Reading a nanobody interface with a cold-shock domain protein

The target is a protein from Chloroflexota that contains a cold-shock domain (CSD). Its site is a patch of exposed aromatic and methionine side chains on beta strands, bordered by charged residues.

Target sequence: MPKGTIRRLMERGFGFIKTEEEKDFFFHRNDLEGVEFASLNEGQEVEFEKGQGQDGRPKAVKVRLTETQADDDSGDNGGDDGG

Starting nanobody (VHH): EVQLVESGGGLVQPGGSLRLSCAASGRTSSIKVMAWYRQAPGKGRELVAGITSGGSTDYADSVKGRFTISRDNAKNTLYLQMNSLRPEDTAVYYCAADTEDLFGYLRTWPGLLEYWGQGTLVTVSS

Here is the predicted structure of the unmutated complex.
């Protein structure tokens, strides 16, 4: 299962995952599993599946914190302010 | 909100120059990144150049040394000076902006920017 580190989190509900590949993987909050977007921090390690990207642009789906971080019950569900 | 209006496109001979302008209005003080993208017929949209509010710039390899991005904060206007134009520069040029700093992702993720102008056509032909 591909792994990476969250490099950037954006207020509009998307982010980027650093991997060993040259380009970061994009993810949207709707593709998270088991974690809320507002509870994420840059630097966290995640697992994901490679999604269907256009023109060689990497996309991550089914994004989740790794097993060691998934044991961290710090899920404060604030911050999905859709407006 | 932010509105962007491009101007300055037109027909020019190879080797010529044009300057594109993009007037920004609305909540322009929150803009962290601006960019020029272009789309040639039958091709996808590609980054031409980007600039941060702090003045850092990035350019597509195909335009380095020929194009210069700049902005005038007092006028809230983004510019693209295009020199040594070639037929392959023919495209619709779009001004784009975002209130989040997407600078490192402009090349890989065209179209992530939230605000877009209508486009201005540049045709380079003899």
């Amino acid at each position: 299962m591909p792994k990476g580190t969250i490099r950037r989190l954006m207020e509009r509900g998307f982010g980027f995952i650093k991997t060993e590949e040259e380009k970061d993987f994009f993810f949207h909050r709707n593709d998270l599993e088991g974690v809320e977007f507002a509870s994420l921090n840059e630097g966290q390690e995640v697992e994901f599946e490679k999604g269907q990207g256009q023109d060689g642009r990497p996309k991550a789906v089914k994004v989740r914190l790794t097993e060691t971080q998934a044991d961290d019950d710090s899920g404060d569900n604030g911050g999905d302010d859709g407006g | 909100e932010v509105q962007l209006v491009e101007s300055g496109g037109g027909l020019v001979q190879p080797g010529g120059s044009l300057r594109l302008s993009c007037a920004a209005s609305g909540r322009t003080s929150s803009i962290k990144v601006m960019a020029w993208y272009r789309q040639a017929p039958g091709k996808g949209r590609e980054l031409v150049a980007g600039i941060t509010s702090g003045g850092s710039t990035d350019y597509a390899d195909s335009v380095k040394g020929r194009f210069t991005i700049s902005r005038d904060n007092a006028k809230n206007t983004l510019y693209l000076q295009m020199n040594s134009l070639r037929p392959e520069d023919t495209a619709v040029y779009y001004c784009a902006a975002d209130t989040e700093d997407l600078f490192g992702y402009l090349r890989t993720w065209p179209g992530l920017l939230e605000y877009w102008g209508q486009g201005t056509l540049v045709t380079v032909s003899s």

All structures and outcomes here are computed predictions, and none has been measured. Numbering runs sequentially along each chain, without an antibody scheme.

The target's strands supply M10, F14, F16 and F26, with R8, E11, R12, D24 and R57 among the surrounding charges. The binder meets them with its CDR3 loop, where every mutation below lies. Each trial is made from, and compared with, the running best, initially the starting design.

Trial 1. Q: What happens when the binder takes D98->Y and E100->I? A: A large predicted loss. Both acids form salt bridges with target R12, and E100 also hydrogen-bonds to the backbone of target E11 and R12. The variant cannot be placed reliably, plausibly because neither replacement offers the arginine a negative charge.

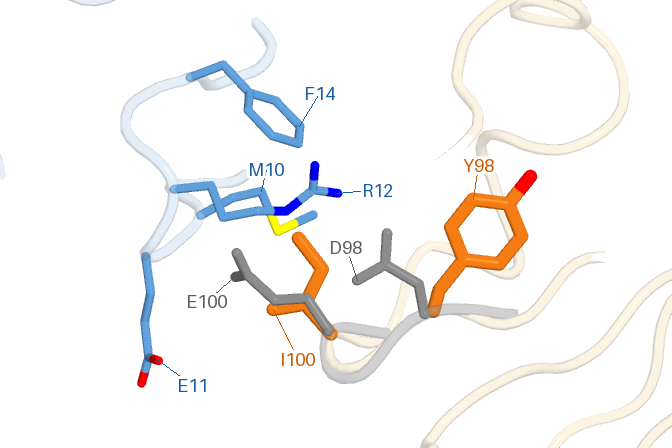
D98->Y and E100->I, overlaid on the earlier pose near target M10, E11, R12 and F14, with old side chains gray, new ones orange and target residues blue. Here and below, any dashes link polar atoms that lie close in one sampled model; the text follows the consensus of the predictions, so the two can differ.

Trial 2. Q: How does E100->I fare alongside W109->S? A: The predicted loss is large. Binder W109 lies against target F16, F26, R57 and P58, a surface serine is too small to cover. The acid at 100 goes too, and the variant's pose is uncertain, so the blame cannot be divided.

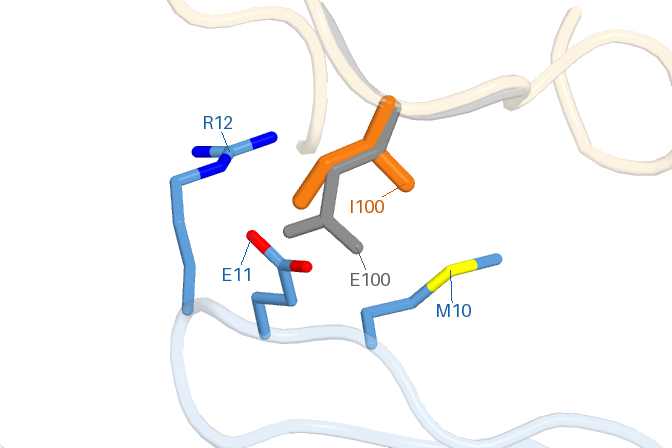
E100->I, overlaid on the earlier pose beside target M10, E11 and R12.

Trial 3. Q: What about two tyrosines, P110->Y and L112->Y? A: They bring a predicted loss. Binder P110 only grazes target R57, while L112 rests on F14 and F16 and hydrogen-bonds through its backbone to R12. Bulkier rings or the missing proline may disturb the loop, but no dependable pose is available to check this.

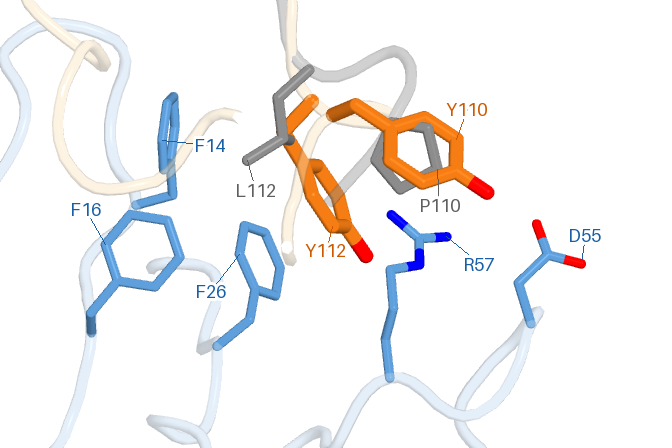
P110->Y and L112->Y with target F14, F16, F26 and R57.

Trial 4. Q: What does Y105->N do alone? A: It causes a large predicted loss. The binder's tyrosine lies against target R8, F16 and D24 and hydrogen-bonds to D24. With asparagine, the complex has no settled arrangement. The amide can form hydrogen bonds, but probably lacks the ring's reach and surface.

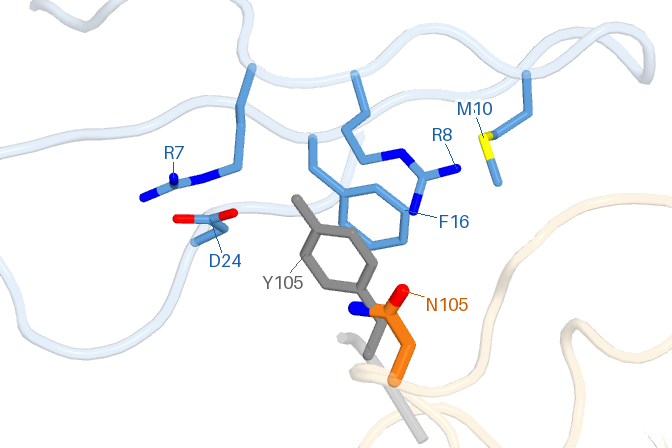
Y105->N among target R8, M10, F16 and D24.

Trial 5. Q: And Y105->Q combined with W109->F? A: This pair gives a predicted loss. Glutamine removes the ring that meets target R8 and F16, and phenylalanine offers target F16 and F26 less surface than tryptophan. Reduced aromatic contact is a reasonable inference, though the new contacts cannot be assigned.

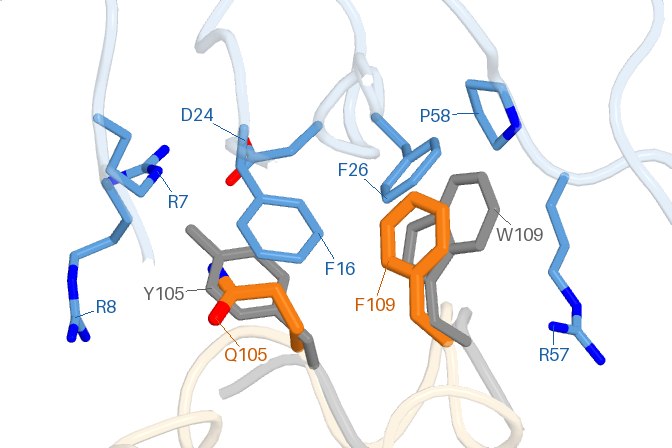
Y105->Q and W109->F with target R8, F16, D24, F26 and R57.

Trial 6. Q: What follows from T108->D? A: A predicted gain, and the variant becomes the running best. The binder's threonine leans on target R57, whereas aspartate touches target K23 and hydrogen-bonds through its backbone to R57. A negative side chain plausibly suits a position flanked by two positive ones.

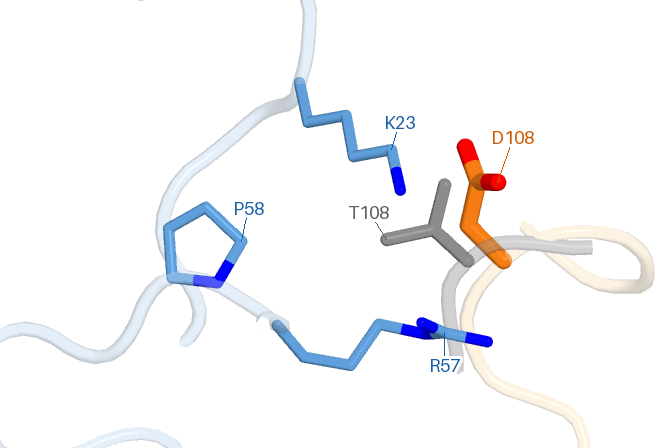
T108->D near target K23, R57 and P58.

Trial 7. Q: How does the design respond to Y105->D? A: With a large predicted loss. The ring that contacts target R8, F16 and D24 disappears, and no trustworthy pose remains. Repulsion from D24 may contribute, but neutral asparagine also fares badly, so the missing tyrosine is the simpler explanation.

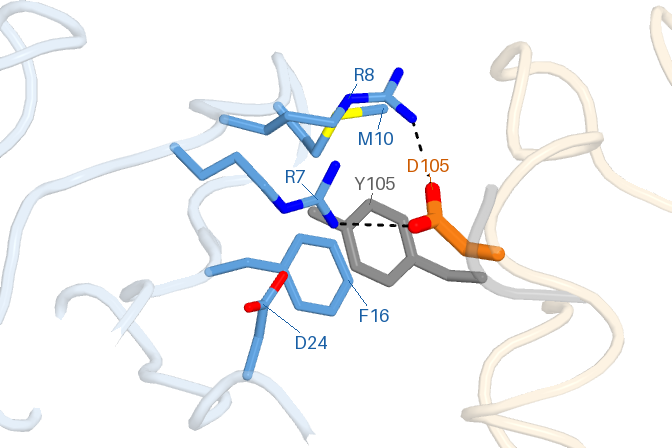
Y105->D among target R8, M10, F16 and D24.

Trial 8. Q: What comes of E100->D with R107->E? A: The result is a predicted gain, and both are carried forward. Binder D100 makes a salt bridge to target R12 that E100 lacks in the preceding running best. It keeps the hydrogen bond to target E11's backbone, though not to R12's. Binder R107 merely brushes target R57, and E107 has no lasting contact. Better acid placement or reduced repulsion from R57 could be responsible.

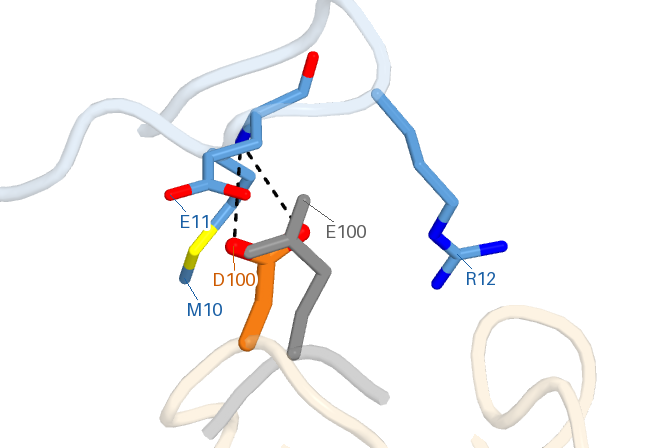
E100->D beside target M10, E11 and R12.

Trial 9. Q: Where do D108->R and L112->W lead? A: To a large predicted loss. Binder D108 now forms a salt bridge with target K23, and L112 nestles against target F14, F16 and F26. Arginine would face like charges and tryptophan may crowd the rings, although the variant's placement is too uncertain to confirm either.

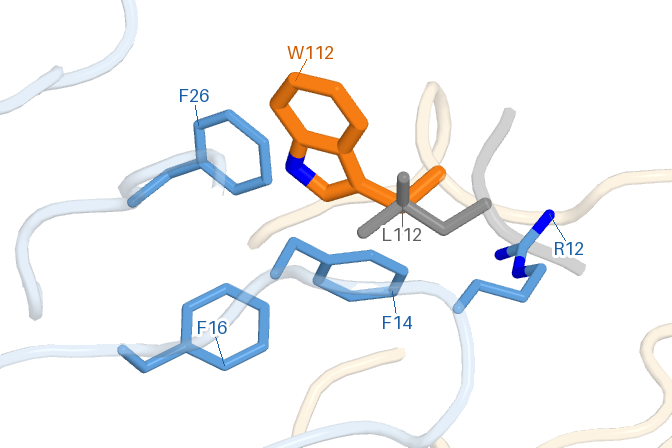
L112->W with target R12, F14, F16 and F26.

Trial 10. Q: What is the effect of D100->L plus L102->R? A: A large loss is predicted. Leucine cannot keep binder D100's salt bridge to target R12, and arginine puts a charge where L102 covers target M10 and F14. Either mismatch might explain why no convincing pose emerges.

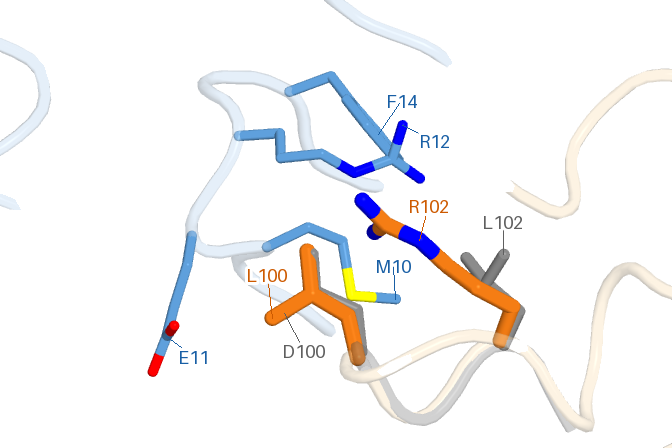
D100->L and L102->R, overlaid on the earlier pose near target M10, E11, R12 and F14.

Trial 11. Q: What if the only mutation is L112->D? A: The design suffers a large predicted loss. The binder's leucine sits against target F14, F16 and F26, while the aspartate variant has no reliable placement. Burying a carboxylate among phenylalanines would strip away its water without providing a charged partner, which probably explains the cost.

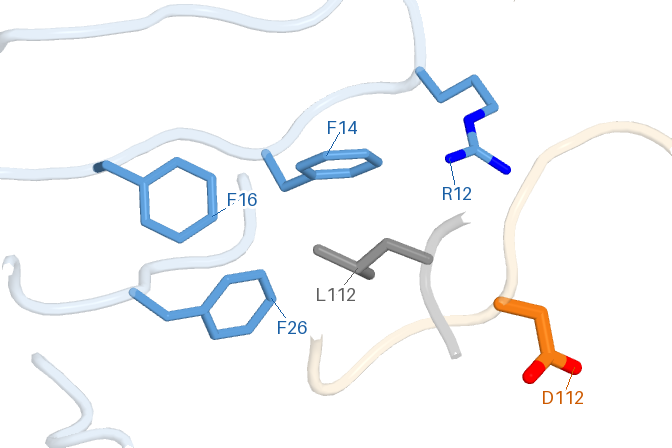
L112->D with target R12, F14, F16 and F26.

Trial 12. Q: How do D100->E and E114->Y compare with the running best? A: They amount to a predicted loss. Binder E100 still touches target M10 and E11 but lacks the salt bridge to R12. Binder Y114 meets R12 more fully than glutamate does, and P110 gains contact with target R57. These additions apparently do not make up for the missing bridge or the charge removed at 114.

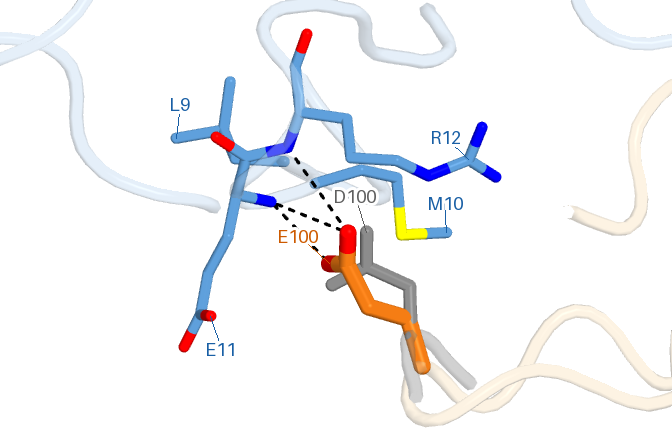
D100->E near target L9, M10, E11 and R12.

Trial 13. Q: What do G104->D and L113->I produce? A: A predicted gain, so both join the running best. Neither binder position keeps up a contact with the target, before or after. The contacts therefore do not explain the result, and neither mutation can be credited alone.

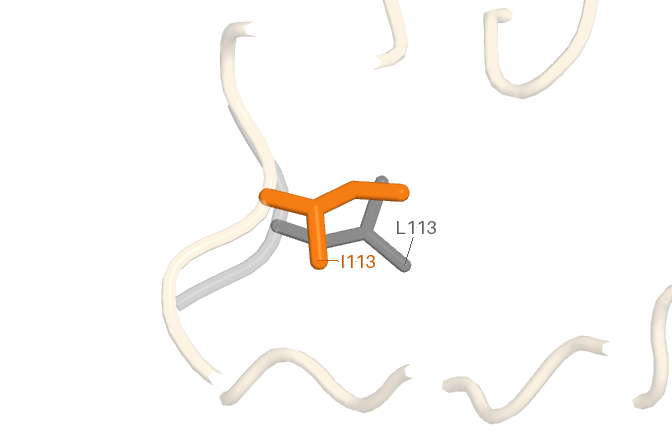
L113->I, with no target residue near enough to draw.

Trial 14. Q: What does D98->L do by itself? A: It brings a large predicted loss. The salt bridge to target R12 vanishes, and leucine finds no stable contact instead. Binder D100 also loses its hold on target E11, although W109 gains contact with target P58. This suggests that D98 both pairs with the arginine and helps position the nearby loop.

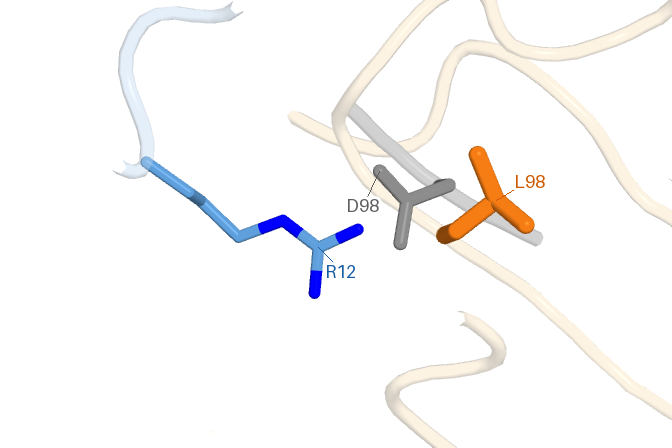
D98->L beside target R12.

Trial 15. Q: How about D98->G together with L102->K? A: Here the predicted loss is large. Glycine removes the acid that pairs with target R12 and may loosen the loop, while lysine brings charge to the nonpolar contact with target M10 and F14. The new pose is unresolved, and lysine's share of the cost is unknown.

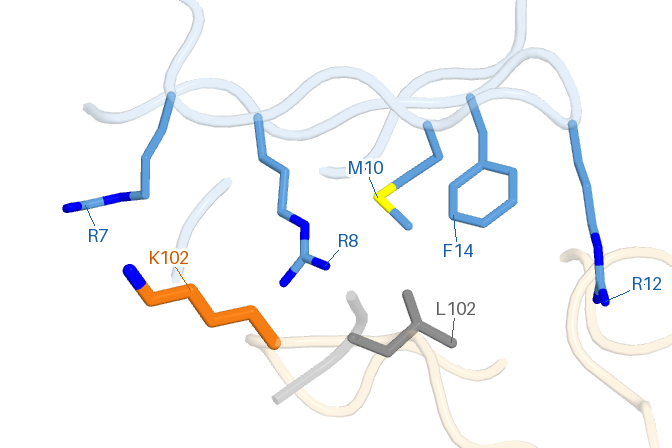
L102->K with target R8, M10, R12 and F14.

Trial 16. Q: What results from D100->Y and L112->Y? A: A large predicted loss follows. Tyrosine at 100 gives up the charge that pairs with target R12, and at 112 it may be too bulky for leucine's place against target F14, F16 and F26. Without a credible pose, both remain inferences.

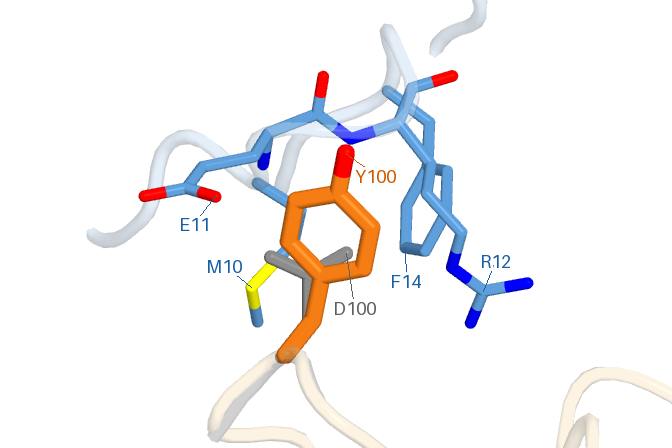
D100->Y, overlaid on the earlier pose near target M10, E11, R12 and F14.

Trial 17. Q: What if D100->E and D108->T restore two starting residues? A: The outcome is a predicted loss. Binder E100 keeps the hydrogen bonds to the target's backbone, and T108 keeps its own backbone bond to target R57. The salt bridges to target R12 and K23 both disappear, however, which is the likely cost.

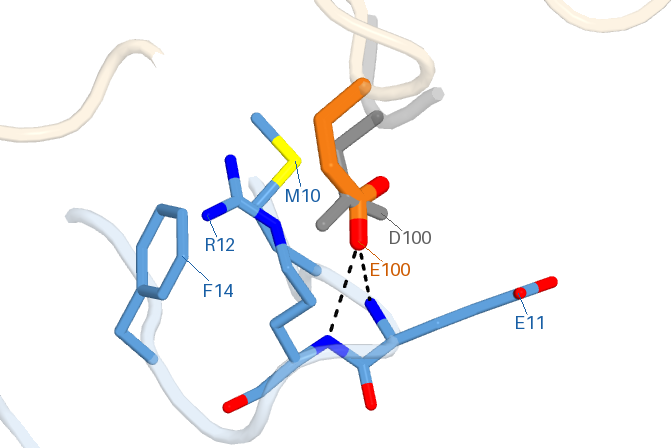
D100->E beside target M10, E11, R12 and F14.

Trial 18. Q: How do D101->T and L112->I fare? A: They give a large predicted loss. Binder T101 retains the backbone hydrogen bond to target R8, and I112 retains all of leucine's partners. Binder D100 no longer rests against target E11, but the contacts hardly explain so large an effect. The removed charge or the branching of the new side chains near the backbone might matter.

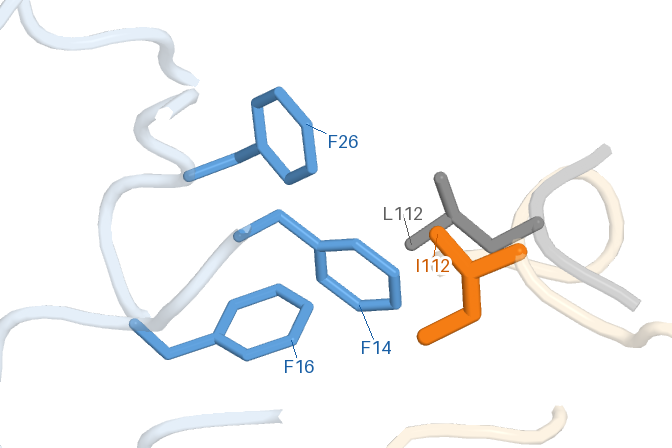
L112->I with target F14, F16 and F26.

The overall best is the design from trial 13, carrying E100->D, G104->D, R107->E, T108->D and L113->I. It shows a large predicted gain over the start, and its interface is modelled with confidence.

Final sequence: EVQLVESGGGLVQPGGSLRLSCAASGRTSSIKVMAWYRQAPGKGRELVAGITSGGSTDYADSVKGRFTISRDNAKNTLYLQMNSLRPEDTAVYYCAADTDDLFDYLEDWPGLIEYWGQGTLVTVSS

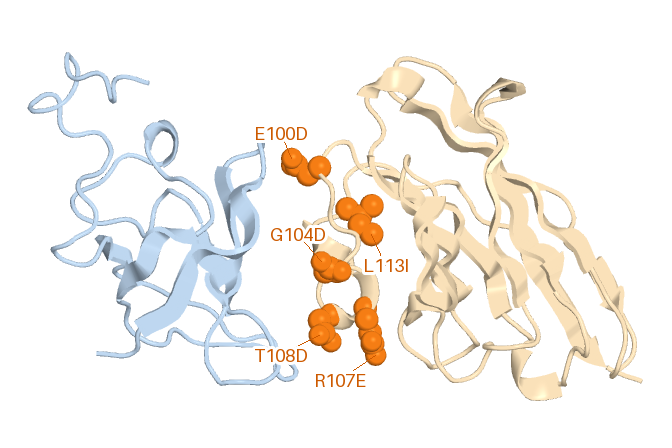
The whole final complex, with the target pale blue, the binder pale orange and side chains that differ from the start as orange spheres.

What, then, does this target want from a binder? The predictions favor aromatic and nonpolar side chains over its strands. Binder Y105 spans target R8, M10 and F16 and hydrogen-bonds to D24, while binder L112 meets the three phenylalanines. Single mutations support both choices. Binder L102, against target M10 and F14, and W109, against target F16, F26, R57 and K59, complete this core, though their evidence comes only from paired mutations.

Around the core, the predictions favor short acids facing the target's basic residues: binder D98 and D100 toward target R12, and binder D108 toward target K23 and R57. The cases for D98 and D108 rest on single mutations, while the preference for aspartate over glutamate at 100 is inferred from pairs.

They disfavor removing those acids, putting small polar residues at 105 or 109, and introducing charge at 102 or 112. Every variant with a larger ring or even isoleucine at 112 also loses ground, always alongside another mutation, so leucine remains the best-supported choice there.